Redesigning a three-helix minibinder against a molybdenum cofactor guanylyltransferase

The target is molybdenum cofactor guanylyltransferase from Pseudomonadota, an enzyme that attaches a guanine nucleotide to the molybdenum cofactor. Every structure and every outcome described here was computed by a model, and none was measured in a laboratory.

Target sequence: MTPTPADRDRRAPDDALFPPPPTSPAPDAVASAVDAVAEQPWPTPGAVTGVVLAGGRGERMGGVDKGLQTLAGLPLALHALLRLQQQRGGWIGACLINANRNLGAYEAFGVPVWPDLHGDFAGPLAGMAAALTHCETPYVLTVPCDSPRFPLDLADRLCQALMRERADIAMAAAPETDGAVRPQPVFCLLHVGLLGSLLDFLQSGRRKIDAWTRTHRTVVVPFDGPADDPRAFANINTLAELHTLQRDLPLGAGAGA

The binder is a 90-residue, mostly helical protein.

Starting binder sequence: MDDVIKNMDPEDKEEFKELYDKLKKAIRKFEDADDDDDDDRRRKTFKELLELILEFRRLILKYRPYISEEFRYSFYYRVSDVIEKFLRRR

Modelled complex:
Amino acid sequence: MTPTPADRDRRAPDDALFPPPPTSPAPDAVASAVDAVAEQPWPTPGAVTGVVLAGGRGERMGGVDKGLQTLAGLPLALHALLRLQQQRGGWIGACLINANRNLGAYEAFGVPVWPDLHGDFAGPLAGMAAALTHCETPYVLTVPCDSPRFPLDLADRLCQALMRERADIAMAAAPETDGAVRPQPVFCLLHVGLLGSLLDFLQSGRRKIDAWTRTHRTVVVPFDGPADDPRAFANINTLAELHTLQRDLPLGAGAGA
Amino acid sequence: MDDVIKNMDPEDKEEFKELYDKLKKAIRKFEDADDDDDDDRRRKTFKELLELILEFRRLILKYRPYISEEFRYSFYYRVSDVIEKFLRRR
Repeated sequence: MTPTPADRDRRAPDDALFPPPPTSPAPDAVASAVDAVAEQPWPTPGAVTGVVLAGGRGERMGGVDKGLQTLAGLPLALHALLRLQQQRGGWIGACLINANRNLGAYEAFGVPVWPDLHGDFAGPLAGMAAALTHCETPYVLTVPCDSPRFPLDLADRLCQALMRERADIAMAAAPETDGAVRPQPVFCLLHVGLLGSLLDFLQSGRRKIDAWTRTHRTVVVPFDGPADDPRAFANINTLAELHTLQRDLPLGAGAGA
Repeated sequence: MDDVIKNMDPEDKEEFKELYDKLKKAIRKFEDADDDDDDDRRRKTFKELLELILEFRRLILKYRPYISEEFRYSFYYRVSDVIEKFLRRR
């Protein structure tokens, strides 16, 4: 529903701090209420918002919206969302999607969708800032849309490491094709109190995740044990890679359980 | 406003009213600094504003089951607006 000119001329009283919302309803993401700012040094069950970062341009896929490309009949971003909702340990209390285009398609997945706060800042930090601004939990766990097989114990292991090391940030590391275990910085757990630091970083024109995370106590959690799938963090960068993964999926993986 | 706070403990009602007034003033200070293109004052007032935003959000979340979706959404809209203004200026 589009506001009429009379609606735009009817301003709230001059003392109104918050204008009426636009007519677009926000889905109610149910999260356990916790004291996000006061005396909460560790995550608790339900205290994490899972965030799918779907704001990228998809340059290696010819500019298509990668989050909407399908794998086994479901969009990649939906695979990631469902996997966040299936995380072990009960840490995830709400989910949202960060997306900058095709917002209607992402909204159909049934969670809130928030674009980047400012169009001039590209990259995953912009999506993280949008998530930290709009989350209703003390913590955010981000995942990219193009790695749909990330571990079901991702949230649990990051939360446990953050608590054990008393860190500000926890991020995953995983084996790459050359065998080296490297940080995967778009898979990270962030406290909502980091928002001010992140906004200062973005305002200064800086955009590299590792440059920002080095200004905070960051624990890196390797997913390289014998029970870990070494391909769990592999991303899909081209349509050819997507088609190869589709053919190699085990029976039942495409059912999305 | 009265519906928002009616289920709060008396101490939290007073804190909420106090933070609401402080937020109103802090937003005005930031927007004045932003309009004046005074970068030092702009950054200082935004830092103070962000701290108040986070304190106010804590109360909203503590009483989330009793606070309407409309009020929470309006809060997020206003917060998004002021953060967008901050990000535009370097």

In the starting pose, the binder's second and third helices did most of the work. F46 and L50 on helix 2 lay against the target's L199 and L195, while I83, F86 and L87 on helix 3 covered a greasy patch that included the target's L117, F121 and L199. Further along, R57 hydrogen-bonded to the target's backbone at L132, T133 and C135, and R64 and R72 formed salt bridges with the target's D28 and E136. At the far edge, binder residues including F56, F71 and F75 clustered around the target's F18. Helix 1 contributed less, mainly through Y20 and K24. Each candidate below changed the running best, which at first was this starting design.

1. The first mutation was F75L, on helix 3. The phenylalanine had packed against the target's F18. Predicted affinity was about the same, so the running best stayed as it was. In the new pose L75 had no lasting contact with the target, and the binder's Y20 and F56 also let go of F18. In exchange, the binder's L54 reached V192 and the backbone of F86 hydrogen-bonded to Q203. Those gains may have offset the losses around F18.

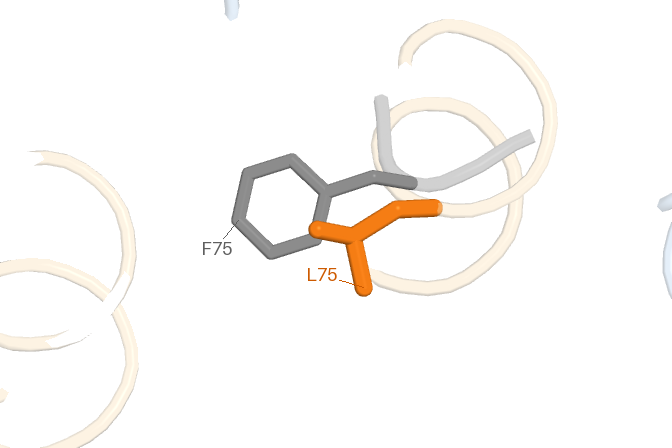
F75L, with the old side chain in gray, the new one in orange and the old binder laid onto the new pose; no target residue, which would be blue, is close enough to be drawn. Each close-up shows one of several predicted models, with close polar atoms joined by dashes; the discussion ignores those that don't recur across predictions.

2. Next came F86D, near the end of helix 3, where the phenylalanine had packed against the target's L199 and Q203. Predicted affinity was far lower, and the mutation was dropped. The model could no longer place the binder with confidence, so there are no new contacts to interpret. A likely reason is that aspartate put a negative charge where a large greasy ring had met a leucine.

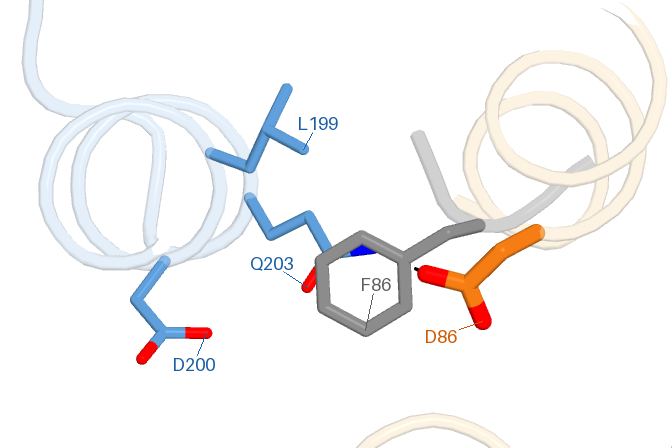
F86D beside the target's L199, D200 and Q203.

3. R90S altered the binder's last residue, an arginine in the loop after helix 3 with no lasting contact to the target. The candidate came out with lower predicted affinity and was not kept. S90 only grazed the target's Q203, while the binder's R72, some distance away, lost its salt bridge with D28. The contacts at position 90 itself do not explain the drop.

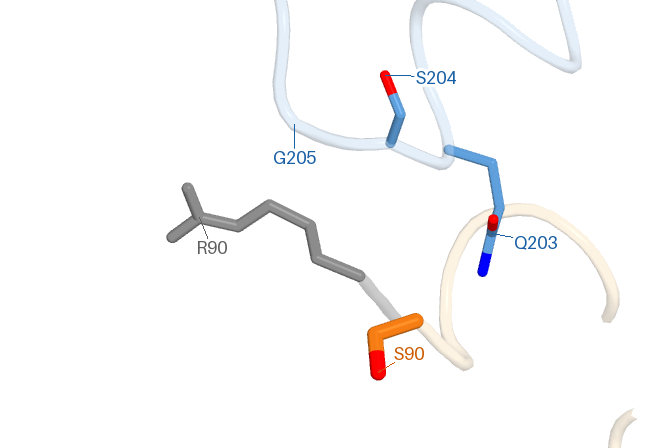
R90S beside the target's Q203, S204 and G205.

4. R90Y tried a large aromatic residue at the same position, again replacing an arginine that made no steady contact. This time predicted affinity was essentially unchanged, and the running best stood. The tyrosine did not settle on the target either. Since tyrosine removed the positive charge just as serine had, loss of charge alone cannot account for the poorer serine result.

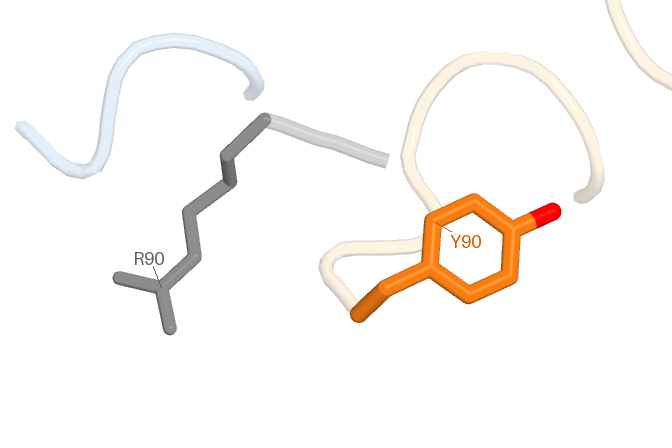
R90Y, with the old binder laid onto the new pose; no target residue is close enough to be drawn.

5. R57K was a swap between two positively charged residues in the middle of helix 2. The arginine's side chain had hydrogen-bonded to the target's backbone at L132, T133 and C135. Predicted affinity was far higher, and R57K was carried forward. K57 kept all three of those backbone partners. Elsewhere the pose shifted: the binder's Y76 now packed against T133, but F56 left F18, and both R64 and R72 lost their salt bridges with D28. Lysine preserved the charge and the hydrogen bonding, but the contacts do not show why the gain was so large.

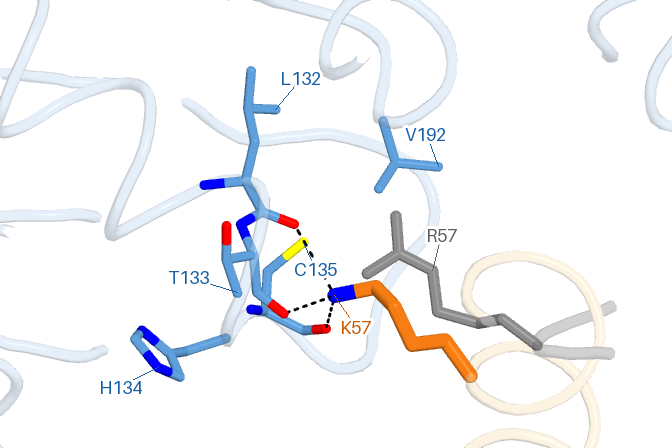
R57K beside the target's L132, T133, H134, C135 and V192.

6. L50I, added to R57K, changed the shape of a greasy side chain on helix 2. In the running best, L50 packed against the target's L195 and L199. The mutation gave higher predicted affinity and became part of the new running best. I50 kept L199 but lost L195, while the binder's E84 gained a hydrogen bond to the target's H118. Because the two side chains are equal in size and similarly greasy, that new polar contact may have mattered more than the packing at position 50.

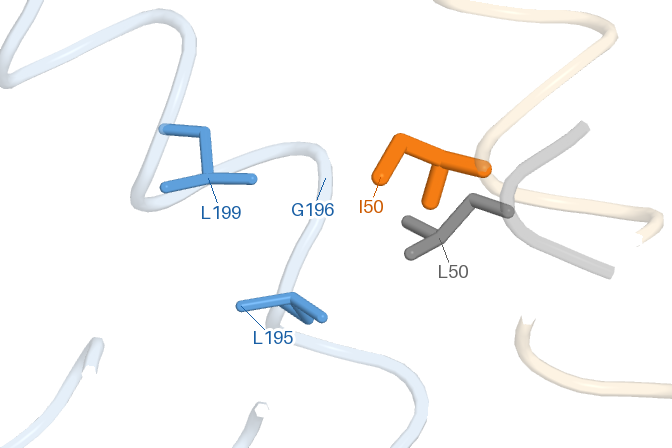
L50I beside the target's L195, G196 and L199.

7. F75Y returned to position 75, where the phenylalanine no longer had a steady contact after the earlier shifts in pose. Predicted affinity barely moved, and the mutation was set aside. Y75 made no lasting contact either. Nearby, the binder's I50 traded L199 for L195, L54 also reached L195, and E84 packed against L117. With the side chain at 75 off the target, an added hydroxyl probably had little to act on.

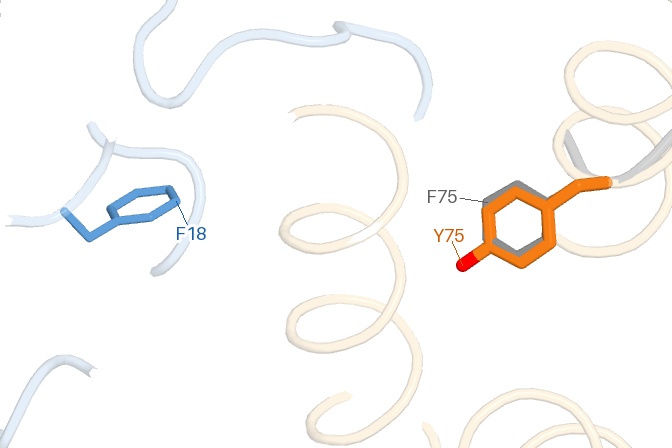
F75Y beside the target's F18.

8. L54F enlarged a helix 2 residue that had packed against the target's V192 and G193. The result was lower predicted affinity, so leucine stayed. F54 held on to V192 and touched A38 instead of G193. The binder's I83 gained L117, but Y76 lost T133 and E84 lost its hydrogen bond to H118. The bulkier ring may have fitted this spot less comfortably, disturbing the contacts around it.

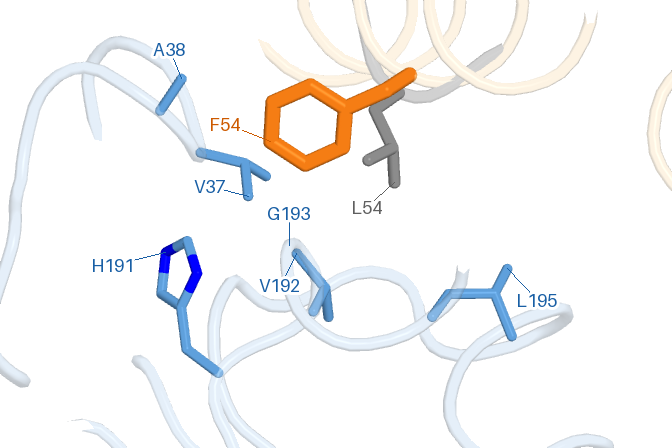
L54F beside the target's V37, A38, H191, V192, G193 and L195.

9. F86V tested a smaller greasy residue at position 86, where the phenylalanine still packed against the target's L199 and Q203. Predicted affinity was lower again, and the running best kept its phenylalanine. V86 retained only a hydrogen bond from its own backbone to Q203. Also gone were the hydrogen bonds from the binder's R43 to Q203 and from E84 to H118. Valine is greasy but small, so it probably could not fill the space the ring had occupied.

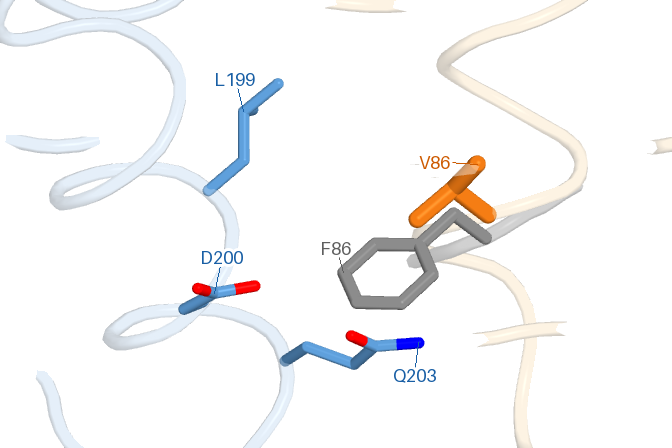
F86V beside the target's L199, D200 and Q203.

10. L54P placed a proline within helix 2, again replacing the leucine that packed against the target's V192 and G193. Predicted affinity was far lower, and the mutation was discarded. P54 was left with only a light brush against G193. The binder's Y76 lost W114 and T133, and E84 lost H118, though I83 picked up L117. Proline fits poorly in the middle of a helix, so a disturbed helix is a plausible cause.

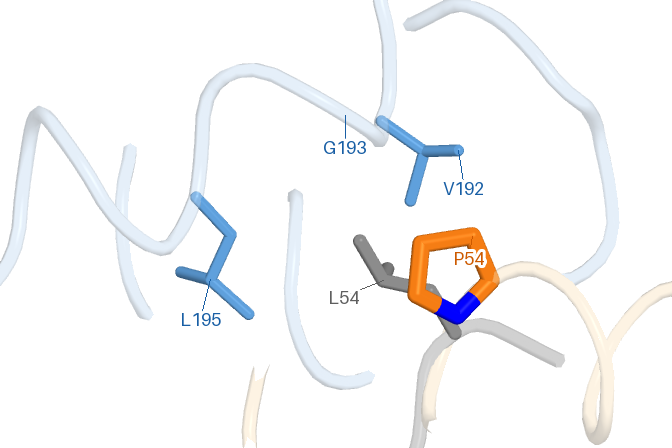
L54P beside the target's V192, G193 and L195.

11. Y76H exchanged one ring for a smaller, more polar one on helix 3. The tyrosine had packed against the target's W114, T133, H134 and E136. Predicted affinity was higher, and Y76H joined R57K and L50I in the running best. H76 gave up T133 but kept the other three, adding hydrogen bonds to H134 and E136. The binder's E84 also packed against L117, while S80 lost its hydrogen bond to H134. Histidine's polarity probably suited this mixed patch of aromatic and charged residues.

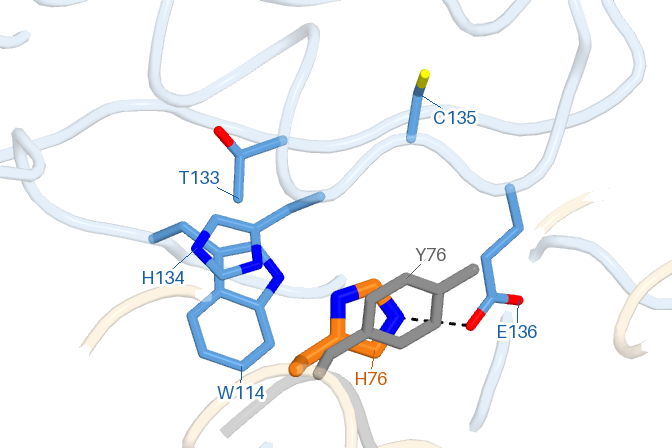
Y76H beside the target's W114, T133, H134, C135 and E136.

12. E51D shortened an acidic side chain on helix 2 that had no steady contact with the target. There was no real change in predicted affinity, and the glutamate was retained. D51 did not touch the target either, although the pose moved somewhat. The charge was the same and the position lay off the interface, which probably explains the small effect.

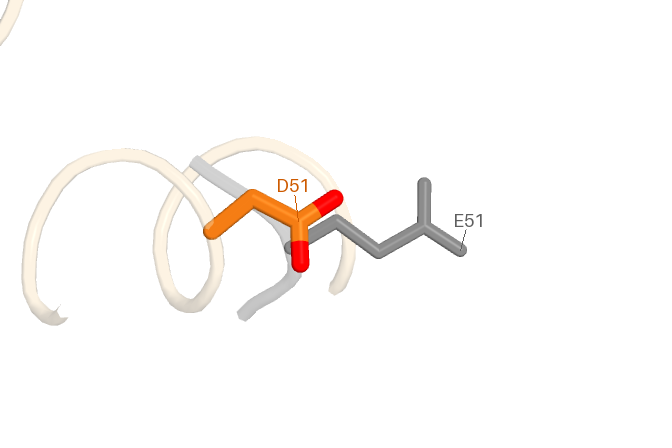
E51D, with no target residue close enough to be drawn.

13. I67P put a proline in the loop between helices 2 and 3, at a residue without lasting target contact. It lowered predicted affinity and was rejected. P67 made no contact of its own, yet the binder's F56 gained F18 and L61 gained E136. Those gains do not explain the decline; the rigid proline may have strained the binder's own turn.

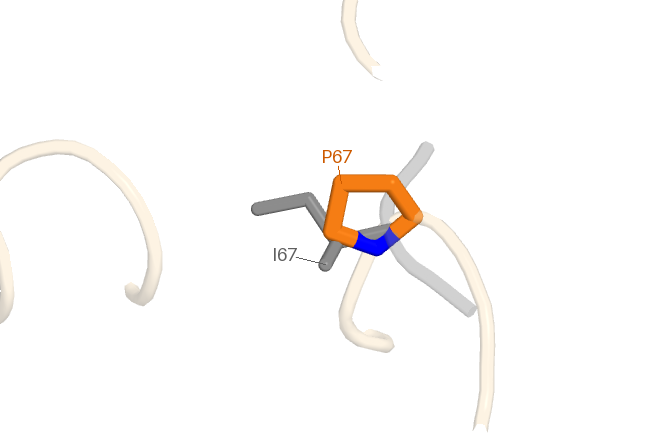
I67P, with no target residue close enough to be drawn.

14. D40E lengthened an acidic side chain on helix 2, once more at a position with no steady contact. Predicted affinity was about the same, and the mutation was not adopted. E40 also stayed clear of the target, though the pose shifted. Keeping the same charge away from the interface likely left little to gain or lose.

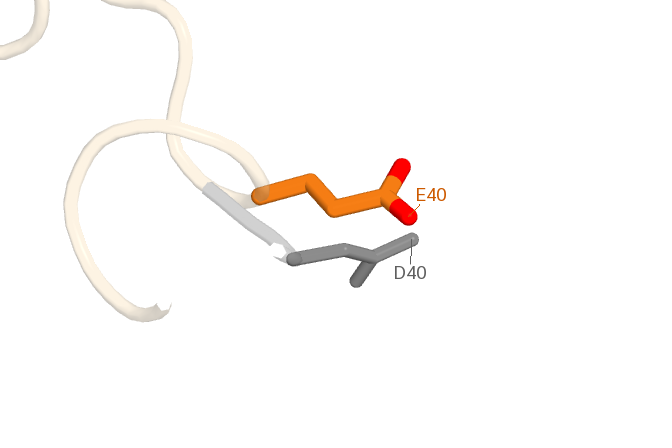
D40E, with no target residue close enough to be drawn.

The overall best was therefore the starting design with R57K/L50I/Y76H, whose predicted affinity was far higher than that of the start.

Final binder sequence: MDDVIKNMDPEDKEEFKELYDKLKKAIRKFEDADDDDDDDRRRKTFKELIELILEFKRLILKYRPYISEEFRYSFHYRVSDVIEKFLRRR

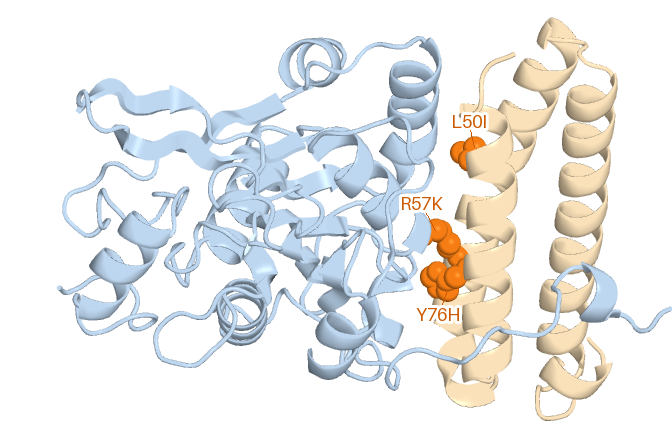
The whole final complex, with the target in pale blue, the binder in pale orange and the side chains that differ from the start as orange spheres.

What this target wants from a binder, as far as the predictions go, is two helices that combine greasy packing with well-placed polar groups. On helix 3, position 86 favors a large aromatic residue against the target's L199 and Q203: valine was predicted to be weaker and aspartate much weaker. I83 and L87 share that greasy patch in the final pose, although neither was varied.

On helix 2, position 54 favors leucine beside the target's V192, with phenylalanine less favorable and proline much less so. Position 57 favors lysine, which reaches the backbone of L132, T133 and C135 just as arginine did, for reasons the contacts leave open. Isoleucine was preferred to leucine at position 50, but it has no listed contact in the final pose, so its benefit may be indirect.

Near the target's W114, H134 and E136, position 76 favors a ring that can also hydrogen-bond, with histidine ahead of tyrosine. The acidic target residues D28 and E136 are met by the binder's R64 and R72, and E84 hydrogen-bonds to H118; these pairings are sensible to preserve, though none was tested directly.

The predictions advise against a negative charge or a small side chain at 86, and against proline at 54 or in the loop at 67. Position 75 tolerated leucine and tyrosine, and the conservative acidic swaps at 40 and 51 changed little. Position 90 is a reminder to stay cautious: tyrosine was tolerated and serine was not, even though the original arginine had no steady contact with the target.